Designing a small binder for a DNA gyrase inhibitor

A surface that mixes oily side chains, charges and exposed backbone poses a chemical problem: covering it releases water from the nonpolar parts, but also takes water from polar groups, which then need new partners. This site on a DNA gyrase inhibitor from Burkholderiaceae is such a surface, formed from a helix, strands and loops. Nothing here was made or assayed; structures and binding outcomes are all predictions.

The target sequence: MTMREVVIRYVEPIEVLSVDHVGPYMQISKAFDALFGWLAQHNLLAAEMRMIGIFFDDPDVVDENALRSKAGVSLPHPLQVAVTVSPPVSVAHVKGGEYAVLRHKGPYSDLPAAYEWLYGTWLVQSGREAADAPVLEEYLNSPKETAPADLVTEICLPLV

The starting binder, 81 residues long: SEERERQRQLAEQALLLFYYRFIMMPGIGDPTFEEILEIIRENLPELLDDYARKVAAFVREAHEAGKLTPEMIEEFLENLD

The predicted pose of the binder on its target:
């Protein structure tokens, strides 16, 4: 019996400052590093940034070296409103609407199992349909201050 | 002064850069003092070398302790001189 829970909630549209990543999803930290450097150079880093991964491709279907993702942050308002972007940073738009939100507690290495359950069990049993839009991951606590078993990641699956 | 305030803001950005790179989205490894200093120089070249070295030393110590918090950053900045 699974101990996973999913909440369906409405997510407001979000603009994120982002750096594109093409390659293995586990290497998205390289794009986050570039993003953080750009933010530092522009005096935009803040202590309370939302950190969001945006994942476009199914790793079971697309070759690992061709997987597309974006490393993103949402800045506290009004800083984000005033930002002019430059390469490698661009603005990405997260579509508003209903999302199935799976709050995953555990090490990042367990995320593939969470996705398999979400798509293979929850989605099937829910009778809902996944939208043709990217999946989001929001990273809610620090792996440096948190044991791997206590890490919290929200997986957000857009729904039709 | 305006320059001192600017240097404090640059130092804060350097500390936040490592807060996110080491704590929130850790990428790789166990960077040395020199690797940390090089990252600061590449991203924040206007931070004066004396301040950059103080930040790099602090970040290296925080990384070894496995803890770098916004409160620690604030305290460092208050005592920066």
């Amino acid at each position: 019996m699974t101990m996973r829970e999913v909440v369906i909630r409405y997510v407001e549209p979000i603009e994120v400052l982002s750096v594109d990543h093409v390659g293995p999803y586990m290497q998205i930290s390289k794009a986050f590093d570039a993003l953080f450097g750009w933010l530092a150079q522009h005096n935009l880093l803040a202590a309370e940034m939302r950190m969001i991964g945006i994942f476009f491709d199914d790793p079971d279907v697309v070759d690992e070296n061709a997987l597309r993702s974006k490393a993103g942050v949402s800045l506290p308002h009004p800083l984000q409103v005033a930002v002019t972007v430059s390469p490698p940073v661009s603005v990405a738009h997260v579509k508003g609407g209903e999302y199935a939100v799976l709050r995953h507690k555990g090490p990042y290495s367990d995320l593939p199992a969470a996705y398999e359950w979400l798509y293979g069990t929850w989605l099937v049993q829910s009778g809902r349909e996944a939208a043709d839009a990217p999946v989001l991951e929001e990273y809610l606590n620090s792996p440096k201050e948190t044991a791997p078993a206590d890490l919290v990641t929200e997986i957000c699956l857009p729904l039709v | 002064s305006e320059e001192r305030e600017r240097q404090r803001q640059l130092a804060e950005q350097a500390l936040l850069l490592f807060y996110y790179r080491f704590i929130m989205m850790p990428g790789i490894g166990d960077p040395t003092f020199e690797e940390i200093l090089e990252i600061i120089r590449e991203n924040l070249p206007e931070l004066l070398d004396d301040y950059a070295r103080k930040v790099a030393a602090f970040v290296r110590e925080a990384h070894e302790a496995g803890k770098l918090t916004p409160e620690m950053i604030e305290e460092f900045l208050e005592n920066l001189d």

The binder laid its first helix across the site. Every swap below is in the binder, and each design was built on and compared with the running best.

The first design combined L17R, R21A and I23L, and was predicted to weaken binding. L17, in the first helix, had rested against target F36 and A40. Arginine kept those contacts and formed a salt bridge to target D33, while alanine at 21 gave up the original bridge to that residue. Leucine at 23 traded the target's S142, K144 and E145 for M51. Relocating the salt bridge may have been a poor exchange, but the swaps were not separated.

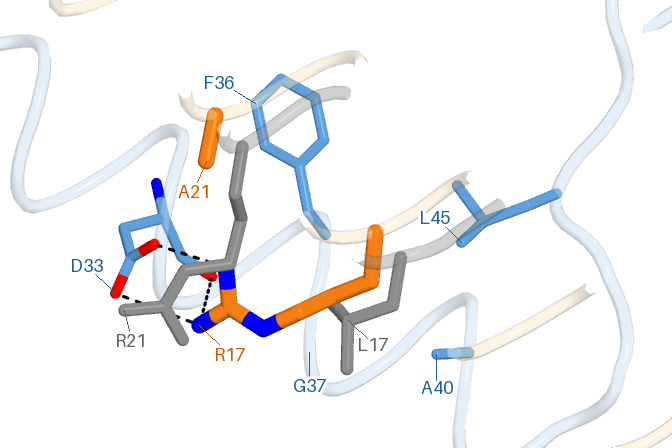
L17R and R21A beside target D33, F36 and A40, with old side chains gray, new ones orange and target residues blue. Here and below, any dashes link polar atoms that lie close in one sampled model; only those that persist from model to model count as bonds in the text.

Q13L made a much poorer predicted binder. In the first helix, Q13 had lain against target A40, N43 and L45, hydrogen bonding to N43 and the backbone of L44 and L45. With leucine, the binder could not be placed reliably. Leucine has similar bulk but no amide, so it probably left those polar groups without a partner.

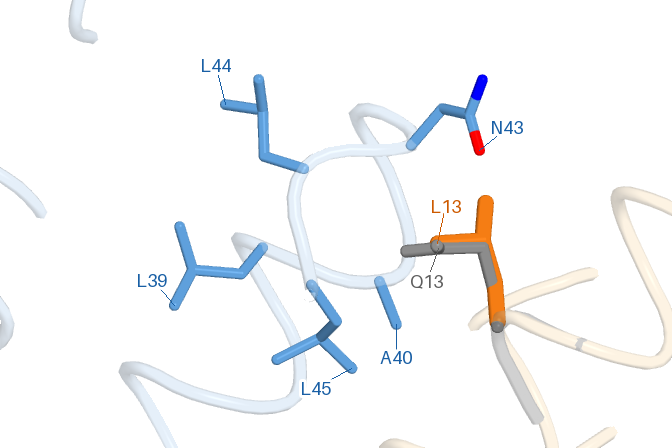
Q13L, laid onto the earlier pose, near target N43, L44 and L45.

With Q13I, H63W and G66D together, predicted affinity was far lower. H63, in the third helix, and G66, in a loop, had only grazed target K144, and the new binding position was uncertain. Isoleucine cannot replace glutamine's hydrogen bonds either, although the other swaps may have contributed.

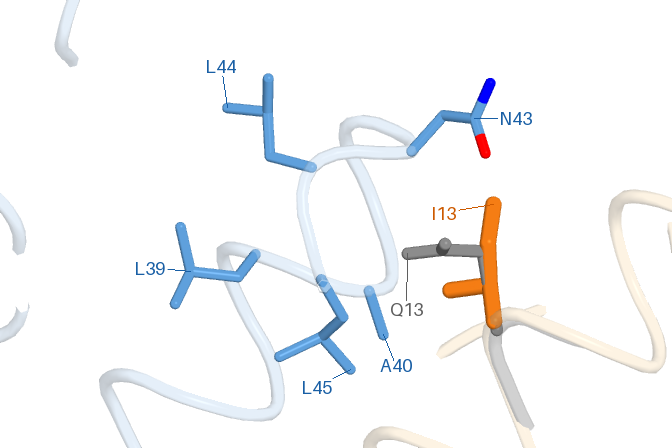
Q13I, superimposed on the earlier pose, beside target A40, N43 and L45.

Q13S underperformed by a wide margin in silico. Serine retained a hydrogen bond to target N43 but lost the backbone bonds and the packing. Polarity alone was evidently insufficient: the position seemed to need glutamine's reach too.

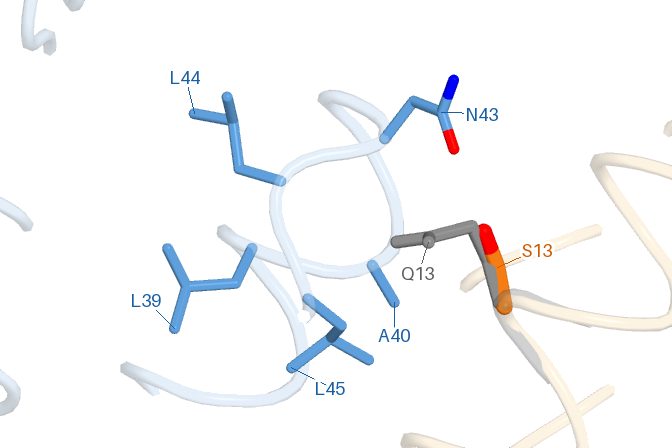
Q13S with target N43, L44 and L45.

After L17Q, the modelled interaction became much weaker. Glutamine touched target F36 and A40 just as leucine had, so the contacts alone do not explain the drop. A likely reason is the cost of burying an amide against nonpolar side chains that offer it no hydrogen bond.

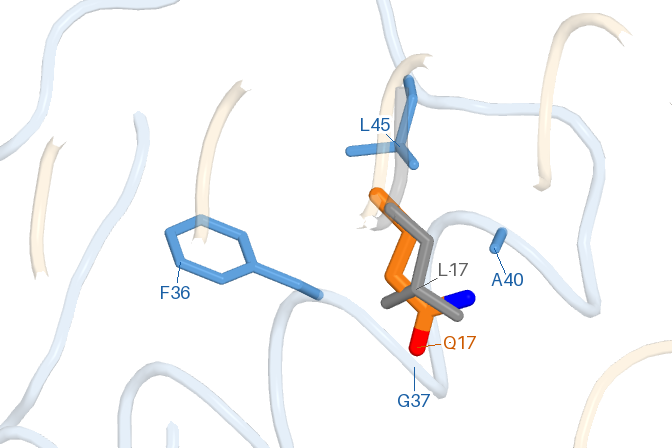
L17Q against target F36 and A40.

The combination of L16H, E42D and K67M was predicted to weaken binding greatly. L16, in the first helix, had covered target L45, A46 and A47, whereas binder E42 and K67 only brushed target Q41 and E145, respectively. No dependable arrangement emerged for the variant. A polar ring replacing leucine on a nonpolar patch is the natural suspect, though it was not tested alone.

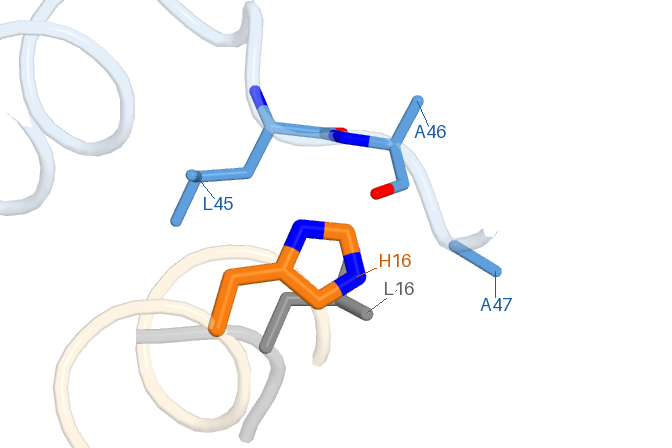
L16H, overlaid on the earlier pose, near target L45, A46 and A47.

I23F left predicted affinity about the same. At the end of the first helix, I23 had touched target K144 and E145, and its backbone had hydrogen bonded to S142. Phenylalanine merely skimmed P143 and K144, while binder M24 gained contact with target N141. Either the changes offset each other or the old contacts were worth little.

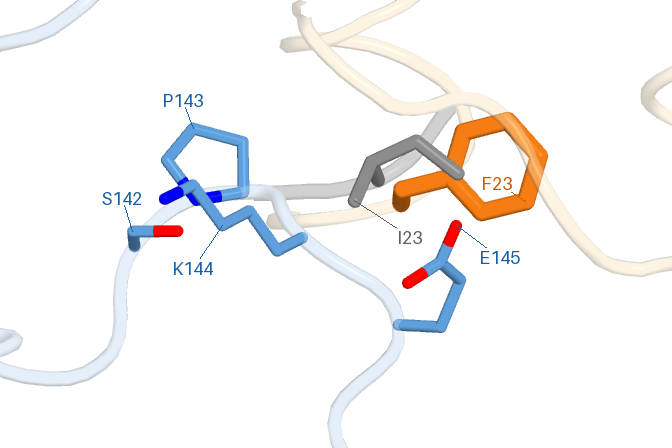
I23F beside the target stretch from S142 to E145.

T69K was a poorer predicted binder. This loop threonine had lightly touched target E145, and lysine found no lasting partner, despite that nearby negative charge. So small a contact change does not readily account for the result.

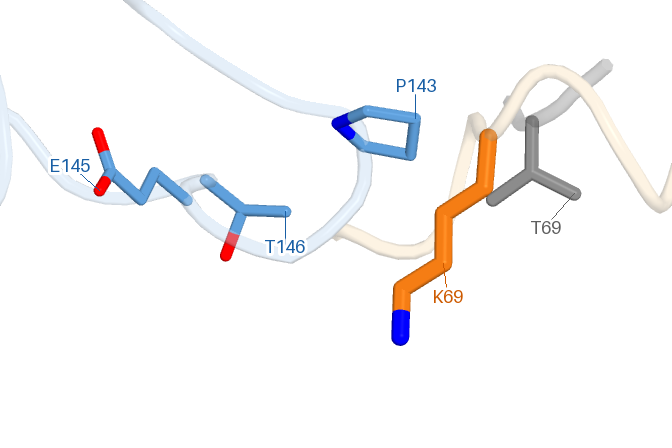
T69K near target P143, E145 and T146.

Next came Q13T, L17T and M25L, which made the modelled interaction far weaker. The complex had no trustworthy geometry to inspect. Short threonines had replaced both the hydrogen-bonding glutamine and the leucine covering target F36 and A40. Leucine had also replaced M25, a loop residue nestled among target F32, F36, M51 and Y139. Any of these could have been costly.

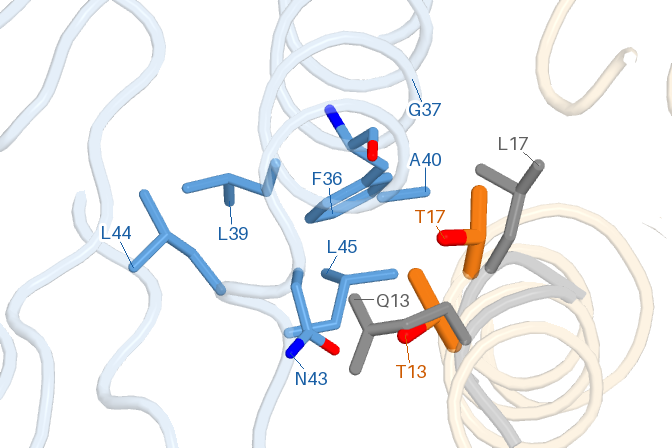
Q13T and L17T, placed on the earlier pose, with target F36, A40, N43 and L45.

Predicted affinity was much lower with Q9Y, R21K and F22Y, all in the first helix. Y9 gained a hydrogen bond to the backbone of target N43, and Y22 settled against target K144. K21 kept the salt bridge to target D33 but lost arginine's packing there. Meanwhile binder Q13 lost its contact with target A40 and its hydrogen bond to N43. The new contacts may have come at the expense of more valuable ones.

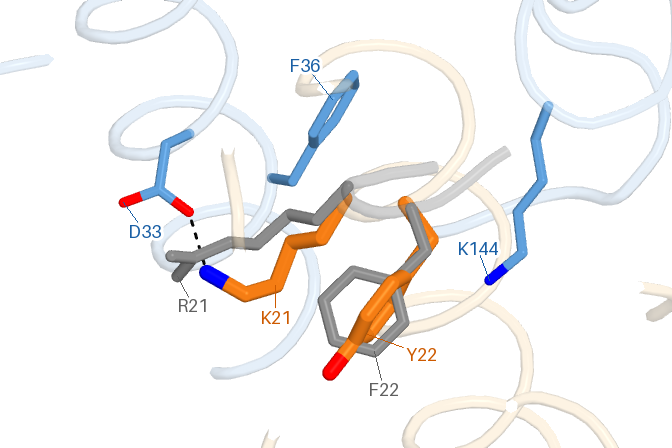
R21K and F22Y with target D33, F36 and K144.

G29Y was predicted to strengthen binding, and this design became the running best. Neither glycine nor tyrosine at this loop position made sustained contact with the target. Elsewhere, the backbone of binder I23 now hydrogen bonded to target Y108, and binder M25 reached target S29. Glycine is unusually flexible, so replacing it may have helped indirectly by reshaping or steadying the loop.

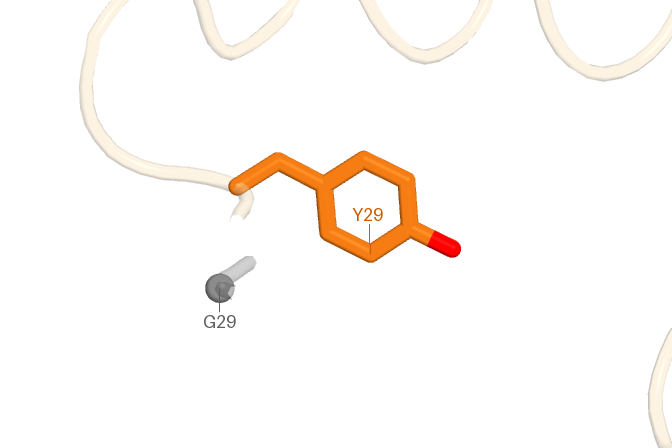
G29Y, with no target residue near enough to be drawn.

On that background, T69S made essentially no difference to predicted binding. Threonine now lay against target K144, and serine only glanced off P143. Threonine's extra methyl group apparently contributed little.

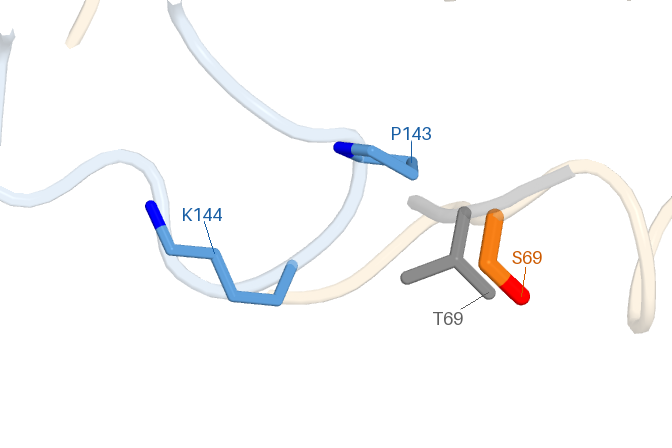
T69S next to target P143 and K144.

The design carrying I23W, G27H and K67E outperformed the running best in silico and replaced it. I23 had by now been touching target M51 and N141. Tryptophan kept both, extended over S142 and P143, and hydrogen bonded to the backbone of N141, while the bond to Y108 disappeared. H27 and E67, both in loops, made little or no target contact. Binder Y19 and H63 gained hydrogen bonds to target E145 and K144, respectively, and binder F22 leaned on K144. Tryptophan's broad ring and NH donor plausibly suited this mixed surface, but the gain belongs to the swaps as a group.

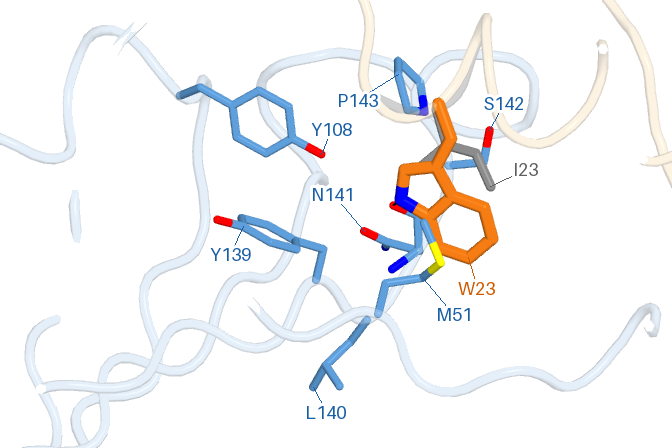
I23W among target M51, N141, S142 and P143.

W23V, E42R and L48E together gave a far poorer predicted binder. Valine still touched target M51, S142 and P143, and its backbone bonded to Y108, but it lost N141. Binder Y19 also let go of target E145. Binder positions 42 and 48 had little or no target contact before or after, which points toward the missing tryptophan without excluding effects of the altered charges.

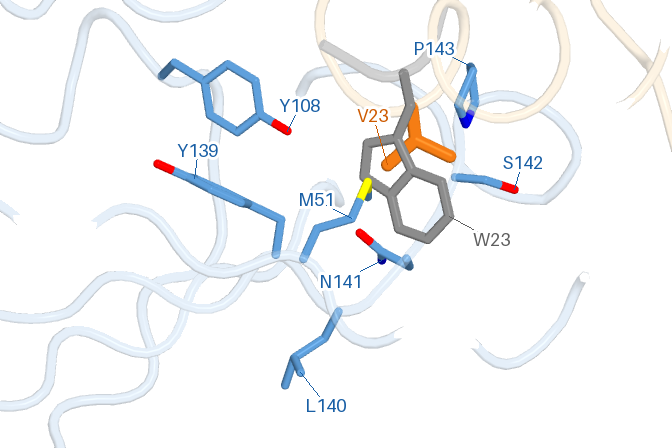
W23V with target M51, Y108, N141 and P143.

The modelled interaction was about as strong with N43L as without it. In the binder's second helix, N43 had hydrogen bonded to target Q41. Leucine rested against Q41 and bonded to it through the binder backbone, apparently an even trade.

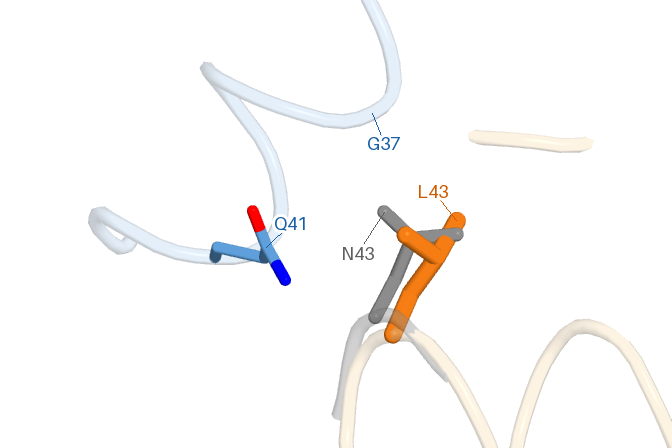
Binder N43L beside target G37 and Q41.

W23L, M24N and H63Q were predicted to weaken binding sharply. Leucine at 23 lost target N141, Q63 lost histidine's hydrogen bond to target K144, and the bond from binder Y19 to target E145 vanished again. M24, ending the first helix, had come to occupy the patch of target F32, F36, M51 and Y139. Asparagine bonded to target D33 and the backbone of S29 but abandoned M51 and Y139. These polar gains probably could not repay the combined losses.

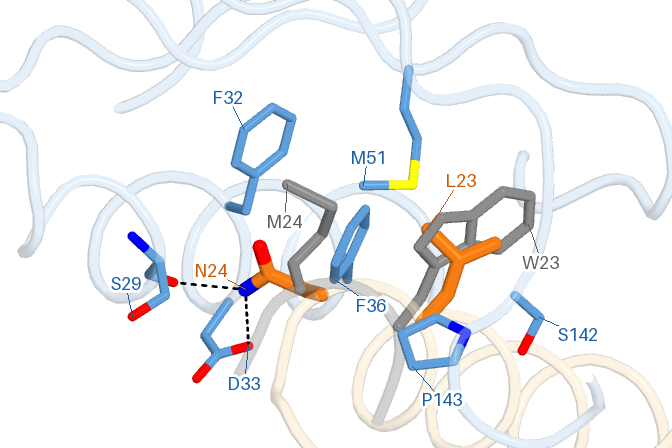
W23L and M24N with target F32, D33, F36, M51 and P143.

The best design overall carried G29Y plus I23W, G27H and K67E. It was a far better predicted binder than the start, with a confidently modelled interface.

Its sequence: SEERERQRQLAEQALLLFYYRFWMMPHIYDPTFEEILEIIRENLPELLDDYARKVAAFVREAHEAGELTPEMIEEFLENLD

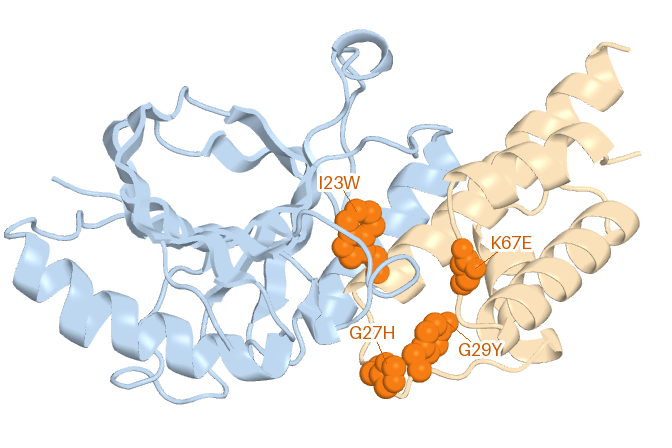
The final complex, target pale blue and binder pale orange, with side chains that differ from the start as orange spheres.

The predictions favor a binder whose first helix carries most of the interface. The clearest preferences are glutamine at 13, long enough to hydrogen bond with the target's N43 to L45 loop, and a nonpolar leucine at 17 over target F36 and A40. Evidence from combined swaps also supports leucine at 16, arginine at 21 facing target D33, tryptophan at 23 along target N141 to P143, and methionine at 24 in the aromatic patch. Binder Y20, never varied, both covered nonpolar residues and bonded to the target backbone at A46, A47 and M49. Binder Y19, F22 and H63 engaged target K144 and E145 at the edge.

Outside that helix, the predictions favor tyrosine over glycine at binder position 29, and tolerate leucine at 43 and serine at 69. They argue against shortening Q13 or making it nonpolar, putting polar groups on the oily patches, placing lysine at 69, and adding contacts at the cost of established ones.